Scientist: The target is the Pseudomonas transcriptional activator protein LasR, with this sequence: MNLQRRQTPDVNADQPIHLTPREREVLLWCAYGKTSWEIGQIVGCKESTVNFHVSNILRKFAVNTRVAAVIKAIRYGMLNNQ

The starting nanobody, numbered sequentially along its chain, is: EVQLLESGGGEVQPGGSLRLSCAASGFTFSKYGMSWYRQAPGKQREWVSVIDGEGRTAYAESVKGRFTISRDNAKNTLYLQMSSLRAEDTAVYYCVREGFKVLGDGLIREYYWGQGTLVTVKP

The predicted pose of the binder on its target:
């Protein structure tokens, strides 16, 4: 008798983490290793605004570091090299 | 293998212009962000400009309004148009492919660097 793992028939059972377009943009540049100041120059906002977006991202992913958020986002298919 | 070959460096007078080029091969150029970095004698490398795969651009404050990054995805070529050059712009300029990947539990920044092209702005 073959041991089979049960497959879920609906891949939407888990709700994805929702990032705003600005939050995704900020997280992408975090993945590239840019500082909050550099990210502010790239996306056109103040460093403090970038830090606010980073705080929201960390909360949404339930992690304590940018690197952890980036890793989760990559594993969820939310970030790729661009 | 990834190859990045810069050209267009040289000597120029203050206020002058140069256009740097970087021929890329060994990867799908349009899928990757590209940057210019520079290193002046005795100084650390510094980021100059970036362009992503969708054409969005950004610049270090020291070069804003004077330098323009662009790309031609059909020719696999990155450009840096430099104008209003100053003595402090003297440096070796590097073409860099940006990249990252997850390996095990860690994040690896996977940068590929060209050999550099020298820009000298004469005093």
């Amino acid at each position: 008798m073959n041991l089979q793992r049960r497959q879920t028939p609906d891949v939407n059972a888990d709700q994805p983490i929702h990032l705003t377009p600005r939050e995704r943009e900020v997280l992408l540049w975090c993945a590239y290793g840019k500082t909050s100041w550099e990210i502010g120059q790239i996306v056109g906002c103040k460093e403090s605004t970038v830090n606010f977006h980073v705080s929201n991202i960390l909360r949404k992913f339930a992690v304590n570091t940018r690197v952890a958020a980036v890793i989760k986002a990559i594993r969820y298919g939310m970030l790729n090299n661009q | 293998e990834v190859q990045l070959l810069e050209s267009g460096g040289g000597e120029v007078q203050p206020g002058g212009s140069l256009r740097l080029s970087c021929a890329a091969s060994g990867f799908t150029f349009s899928k990757y962000g590209m940057s210019w970095y520079r290193q002046a004698p005795g100084k650390q490398r510094e980021w100059v400009s970036v362009i992503d795969g969708e054409g969005r651009t950004a610049y270090a404050e020291s070069v804003k309004g004077r330098f323009t990054i662009s790309r031609d995805n059909a020719k696999n070529t990155l450009y840096l148009q430099m104008s209003s050059l100053r003595a402090e712009d003297t440096a070796v300029y590097y073409c860099v492919r940006e990249g990252f990947k997850v390996l095990g539990d860690g994040l690896i920044r996977e940068y590929y660097w060209g050999q550099g092209t020298l820009v000298t702005v004469k005093p």

Colleague: All structures and binding effects here are computed predictions, not laboratory measurements.

Scientist: Binder Ala58, in CDR2, rests against target Ile42. What does Ala58Asn do?

Colleague: It underperforms in silico and has no reliable pose. A larger, polar side chain may suit that hydrophobic contact poorly. The starting design remains the parent.

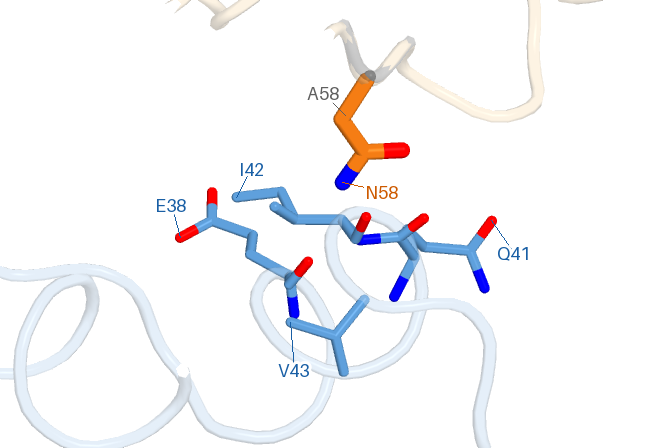
Ala58Asn is overlaid on the parent's pose near target Gln41 and Ile42, with the old side chain gray, the new one orange and target residues blue. In every panel, a dashed line is a polar contact in that particular model; the text counts only contacts that most of the models share.

Scientist: In CDR3, Val102 touches target Ile71 and Ile74. What about Val102Leu?

Colleague: The modelled interface improves, making this the parent. Leucine keeps both contacts and reaches target Arg75, while binder Trp47 meets target Glu38. The longer side chain probably covers more of the helix.

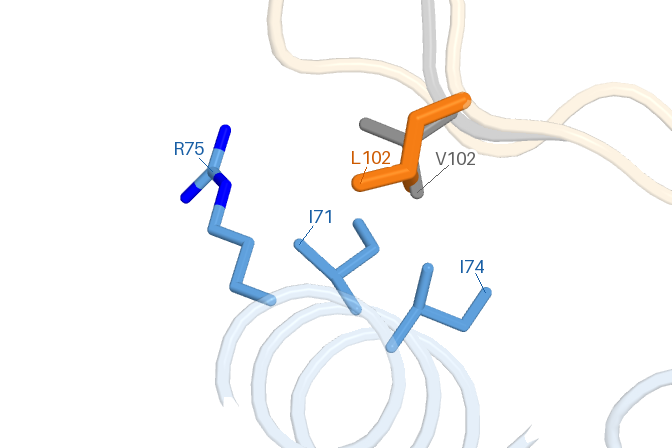
Val102Leu is shown with target Ile71, Ile74 and Arg75.

Scientist: Phe100 in CDR3 lies among target Leu28, Ala31, Tyr32, Ile74, Asn80 and Asn81, and its backbone hydrogen-bonds to Asn81. How does Phe100Pro fare?

Colleague: It is predicted to destabilize the complex greatly, leaving no dependable pose. Proline removes both the aromatic ring and the backbone NH, and either could matter.

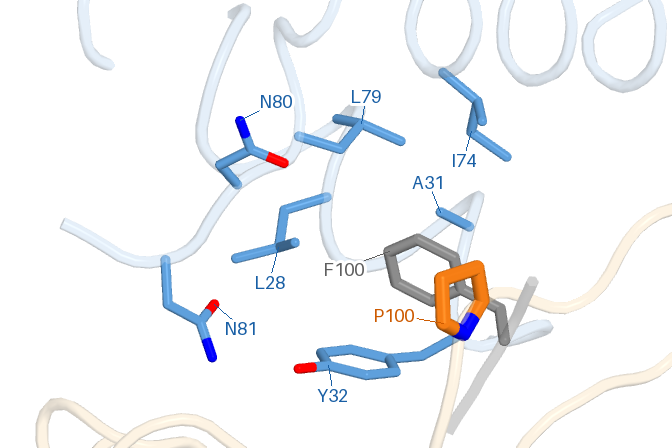
Phe100Pro is shown among target Leu28, Tyr32, Ile74 and Asn81.

Scientist: And Phe100Ser, at the same site?

Colleague: It is far inferior by the score and cannot be placed reliably either. Serine retains the backbone NH, which points to the missing ring as the problem.

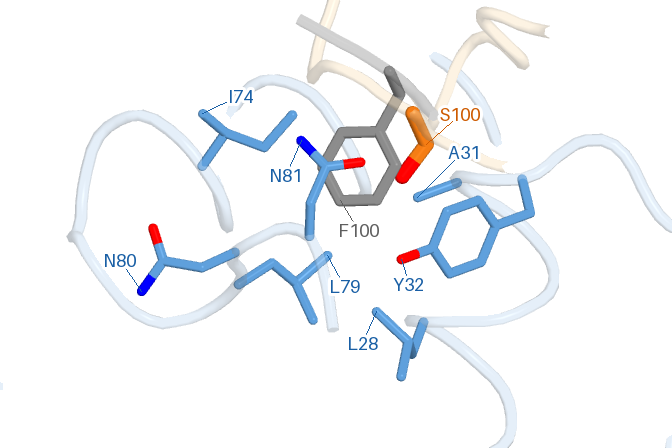
Phe100Ser is overlaid on the parent's pose near target Leu28, Tyr32 and Ile74.

Scientist: Asp52 in CDR2 has no consistent target contact in this parent. What follows from Asp52Leu?

Colleague: It outperforms the parent in silico and is kept. Leucine lies against target Trp29, whose ring plausibly prefers a nonpolar neighbour. Binder Gly53 also gains a backbone hydrogen bond with target Gln82, while binder Val50 loses target Ile42.

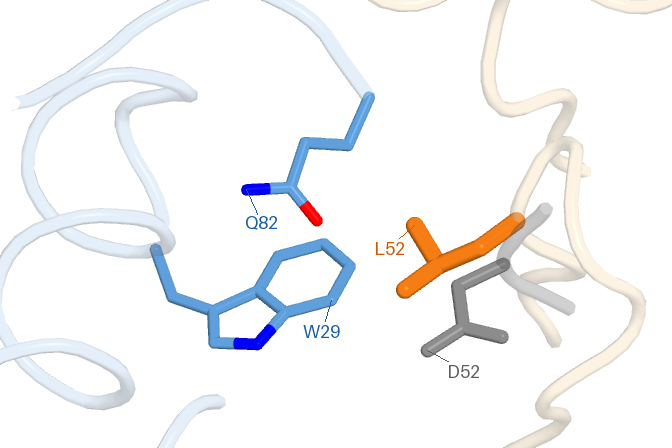
Asp52Leu is shown beside target Trp29 and Gln82.

Scientist: Arg56 in CDR2 forms a salt bridge with target Glu25, and binder Phe100 holds its usual contacts. What about Arg56Lys + Phe100Tyr?

Colleague: The modelled interface deteriorates sharply. Lysine preserves the bridge, while tyrosine loses target Leu28 and hydrogen-bonds to the backbone of Asn80 and Asn81. Its hydroxyl may fit the hydrophobic site badly, though neither replacement is isolated.

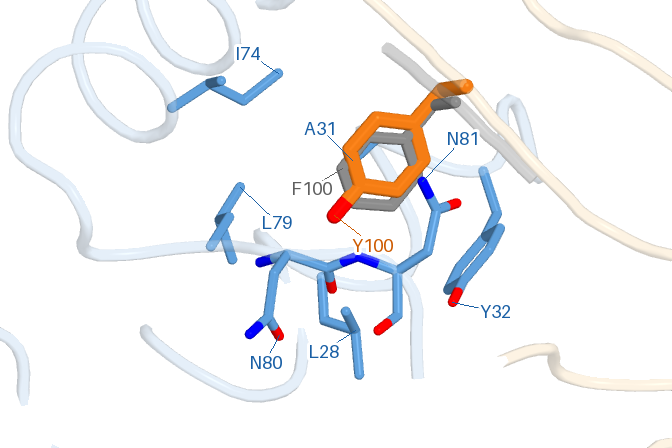
Phe100Tyr is shown with target Leu28, Asn80 and Asn81.

Scientist: Leu107 in CDR3 touches target Val67, Val70 and Ile71. What happens with Phe100Pro + Leu107Tyr?

Colleague: This variant falls far behind in silico, with no trustworthy pose. Proline alone does likewise, so we learn little about Tyr107.

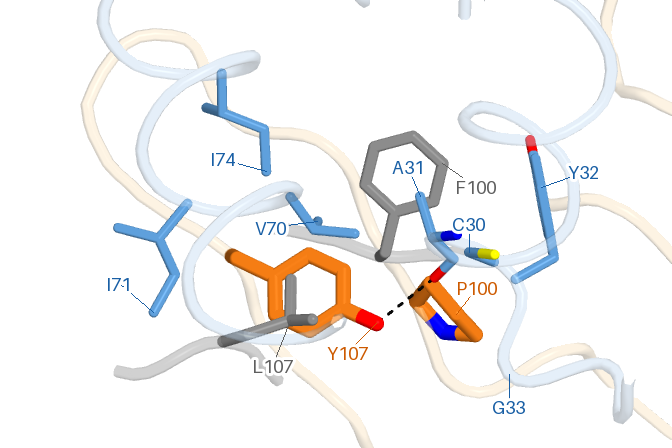
Phe100Pro + Leu107Tyr is shown near target Tyr32, Val70, Ile71 and Ile74.

Scientist: Glu98 in CDR3 contacts target Tyr32 and forms a salt bridge with Lys34. What about changing it along with that leucine, in Glu98Ile + Leu107Trp?

Colleague: The pair is predicted to destabilize the complex severely, and its placement is uncertain. The lost charge, tryptophan's bulk or both could be responsible.

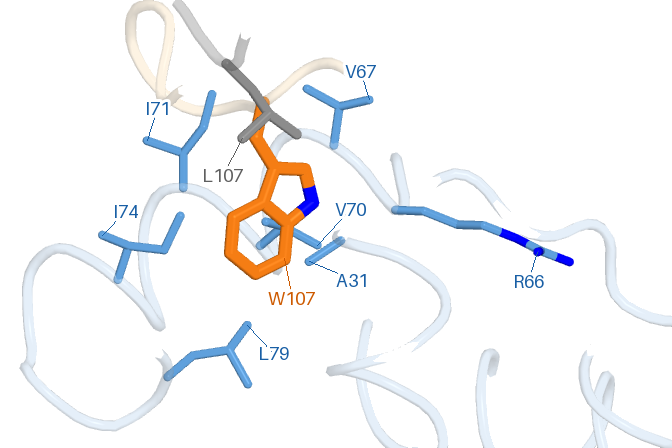
Leu107Trp is overlaid on the parent's pose near target Val67, Val70 and Ile71.

Scientist: And Glu98Arg alone?

Colleague: It is far inferior by the score, again without a credible pose. A positive charge facing target Lys34 probably turns attraction into repulsion.

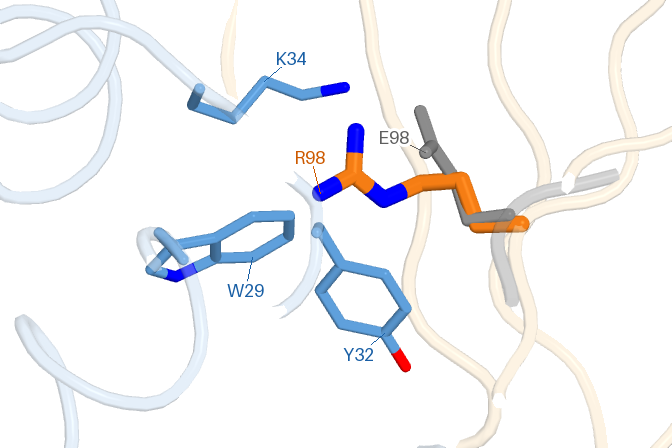
Glu98Arg is overlaid on the parent's pose beside target Tyr32 and Lys34.

Scientist: Tyr111 in CDR3 hydrogen-bonds to the backbone of target Tyr32. How does Tyr111Glu do?

Colleague: It is predicted to stabilize the complex and becomes the parent. Glutamate finds no lasting partner, so the contacts don't explain the gain.

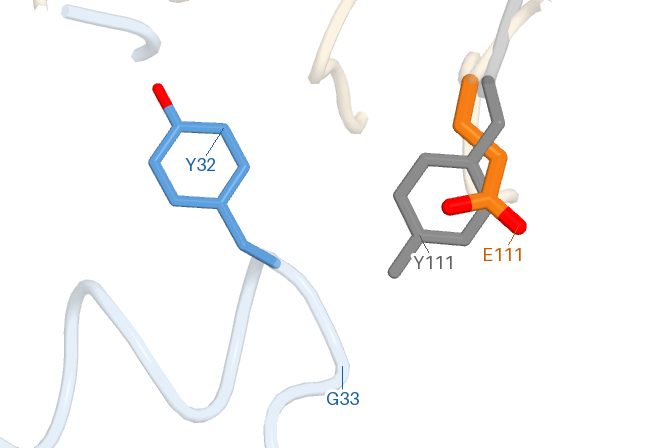
Tyr111Glu is shown near target Tyr32 and Gly33.

Scientist: Binder Leu52 now touches target Trp29 and Gln82, while Gly106 in CDR3 grazes target Ile71. What about Leu52Asp + Gly106Val?

Colleague: It is about level by the score, so the parent stays. Aspartate only brushes Gln82, and valine has no regular contact. Binder Arg56 loses its salt bridge, while the backbone of binder Gly104 gains a hydrogen bond to target Arg75. These may offset each other, or Leu52's earlier advantage may depend on context.

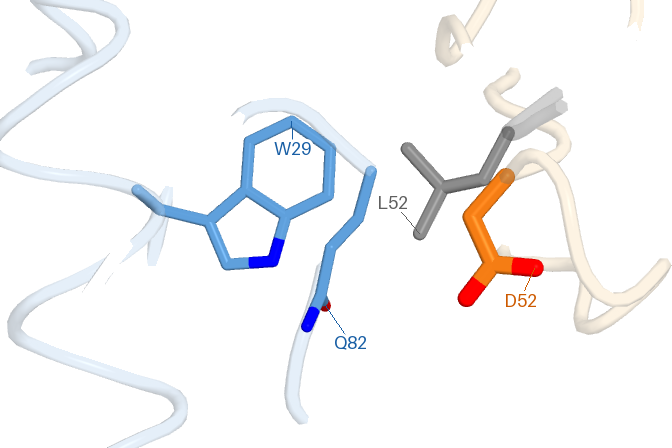
Leu52Asp is shown with target Trp29 and Gln82.

Scientist: Gly33 in CDR1 shares a backbone hydrogen bond with target Gln82. What does Gly33Ala do?

Colleague: It makes little difference in silico and isn't kept. Alanine loses that bond and only skims target Tyr32 and Gln82. The bond from binder Gly104 to target Arg75 appears again, perhaps compensating.

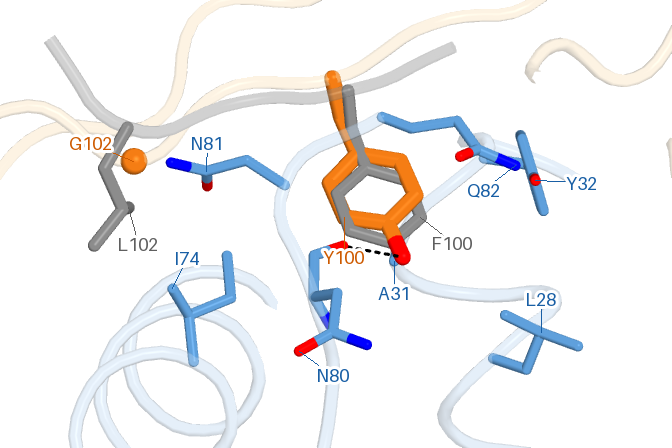
Phe100Tyr + Leu102Gly is shown with target Leu28, Ile74, Asn81 and Gln82.

Scientist: Just before that variant in the series, on the same parent, comes Phe100Tyr + Leu102Gly, changing the ring beside target Leu28 and the leucine against target Ile71, Ile74 and Arg75. How does it fare?

Colleague: The modelled interface deteriorates greatly. Tyrosine again loses Leu28, and it hydrogen-bonds with target Asn80 and Gln82. Glycine gives up the helix contacts for a backbone bond to target Asn81. Lost hydrophobic packing probably outweighs the new bonds, but the replacements' shares can't be separated.

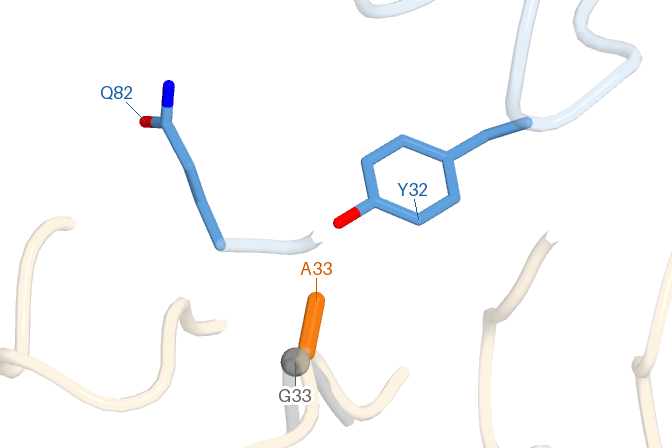
Gly33Ala is shown beside target Tyr32 and Gln82.

Scientist: In CDR2, Gly53 lightly touches target Gln82, and Tyr59 grazes target Gln41. What about Gly53Arg + Tyr59Ser?

Colleague: It is superior by the score, and both carry forward. Arginine lies along Gln82, shares a backbone bond with it and hydrogen-bonds to the backbone of target Asn81. Serine still just grazes Gln41. Binder Gly104 gains its Arg75 bond, and binder Gly33 loses its Gln82 bond. Arginine's contacts may help, but the credit belongs to the pair.

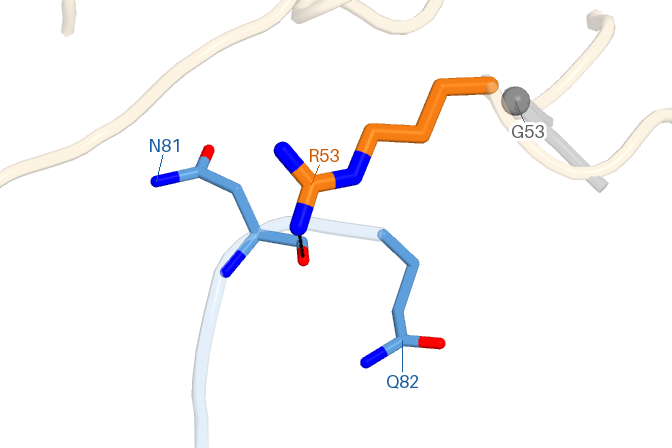
Gly53Arg is shown with target Asn81 and Gln82.

Scientist: Binder Glu98 still meets target Tyr32 and Lys34. What does Glu98Leu do?

Colleague: Predicted stability is essentially unchanged, so the parent stays. Leucine rests on target Trp29 and Tyr32, while binder Glu111 takes over the Lys34 salt bridge. That substitute, absent from the isoleucine and arginine variants, may explain the tolerance.

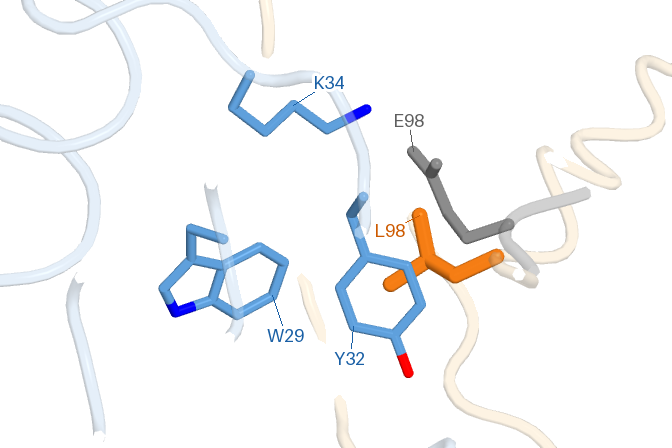
Glu98Leu is shown with target Trp29, Tyr32 and Lys34.

Scientist: Binder Arg53 engages target Asn81 and Gln82, and binder Ala58 touches target Ile42. What about Arg53Thr + Ala58Val?

Colleague: It underperforms in silico. Threonine keeps the Gln82 contacts but loses the Asn81 bond, and valine still meets Ile42. The lost bond or extra bulk at position 58 could be the cause.

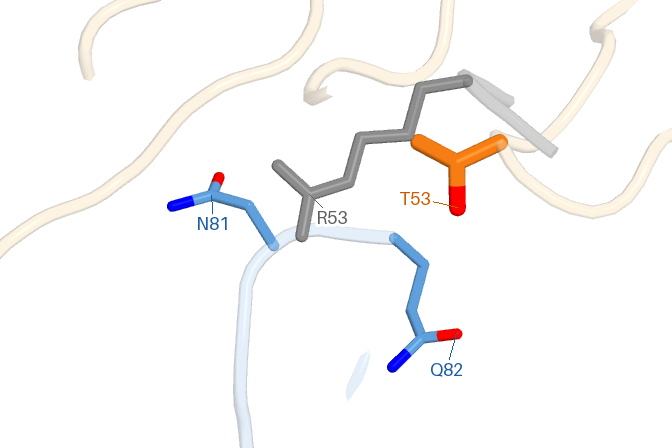
Arg53Thr is shown beside target Asn81 and Gln82.

Scientist: And Arg56Tyr, replacing the salt bridge partner of target Glu25?

Colleague: It roughly ties with the parent by the score and isn't adopted. Tyrosine contacts target Trp29 and Ile42 and hydrogen-bonds to the Ile42 backbone, apparently making up for the bridge.

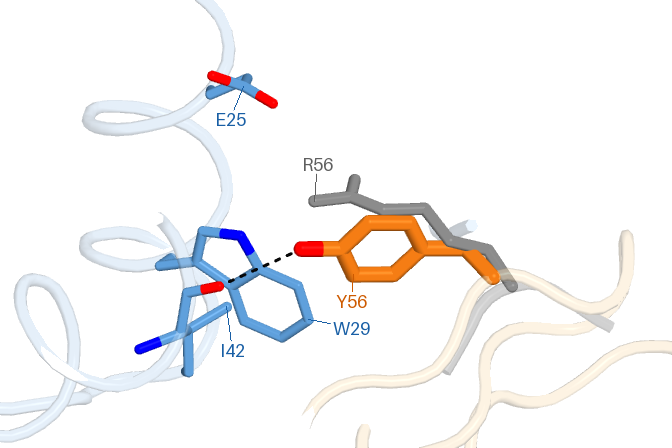
Arg56Tyr is shown with target Glu25, Trp29 and Ile42.

Scientist: Which design is best overall?

Colleague: Val102Leu + Asp52Leu + Tyr111Glu + Gly53Arg + Tyr59Ser far outperforms the start in silico, with a confidently predicted interface. Its sequence is: EVQLLESGGGEVQPGGSLRLSCAASGFTFSKYGMSWYRQAPGKQREWVSVILREGRTASAESVKGRFTISRDNAKNTLYLQMSSLRAEDTAVYYCVREGFKLLGDGLIREEYWGQGTLVTVKP

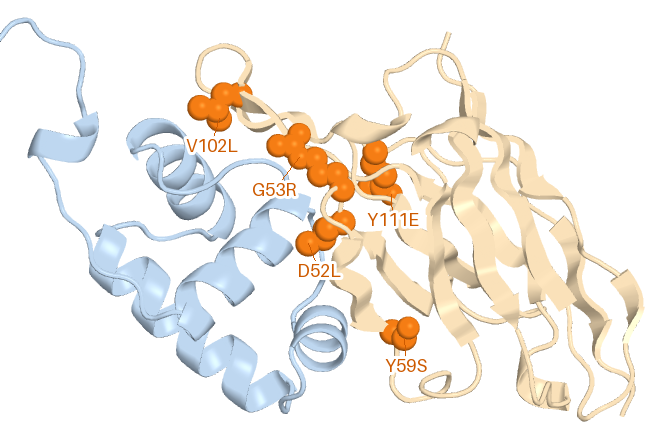
The whole final complex shows the target in pale blue, the binder in pale orange and the changed side chains as orange spheres.

Scientist: What does this target want from a binder?

Colleague: The predictions favor a hydrophobic CDR3, with Phe100 among target Leu28, Ala31, Tyr32 and Ile74, and Leu102 along Ile71 and Ile74. Binder Leu107 covers the adjoining helix surface, though no variant isolates its contribution. Target Lys34 appears to want an acidic partner, supplied by binder Glu98 or Glu111.

In CDR2, they favor leucine at 52 against target Trp29, perhaps depending on context, a small alanine at 58, and Arg53 together with Ser59, the arginine engaging target Asn81 and Gln82. Position 56 accepts either arginine's salt bridge or tyrosine's packing.

They argue against replacing Phe100, putting a positive charge at 98 or enlarging Ala58. Extra hydrogen bonds appear to be poor compensation for lost hydrophobic contact in CDR3.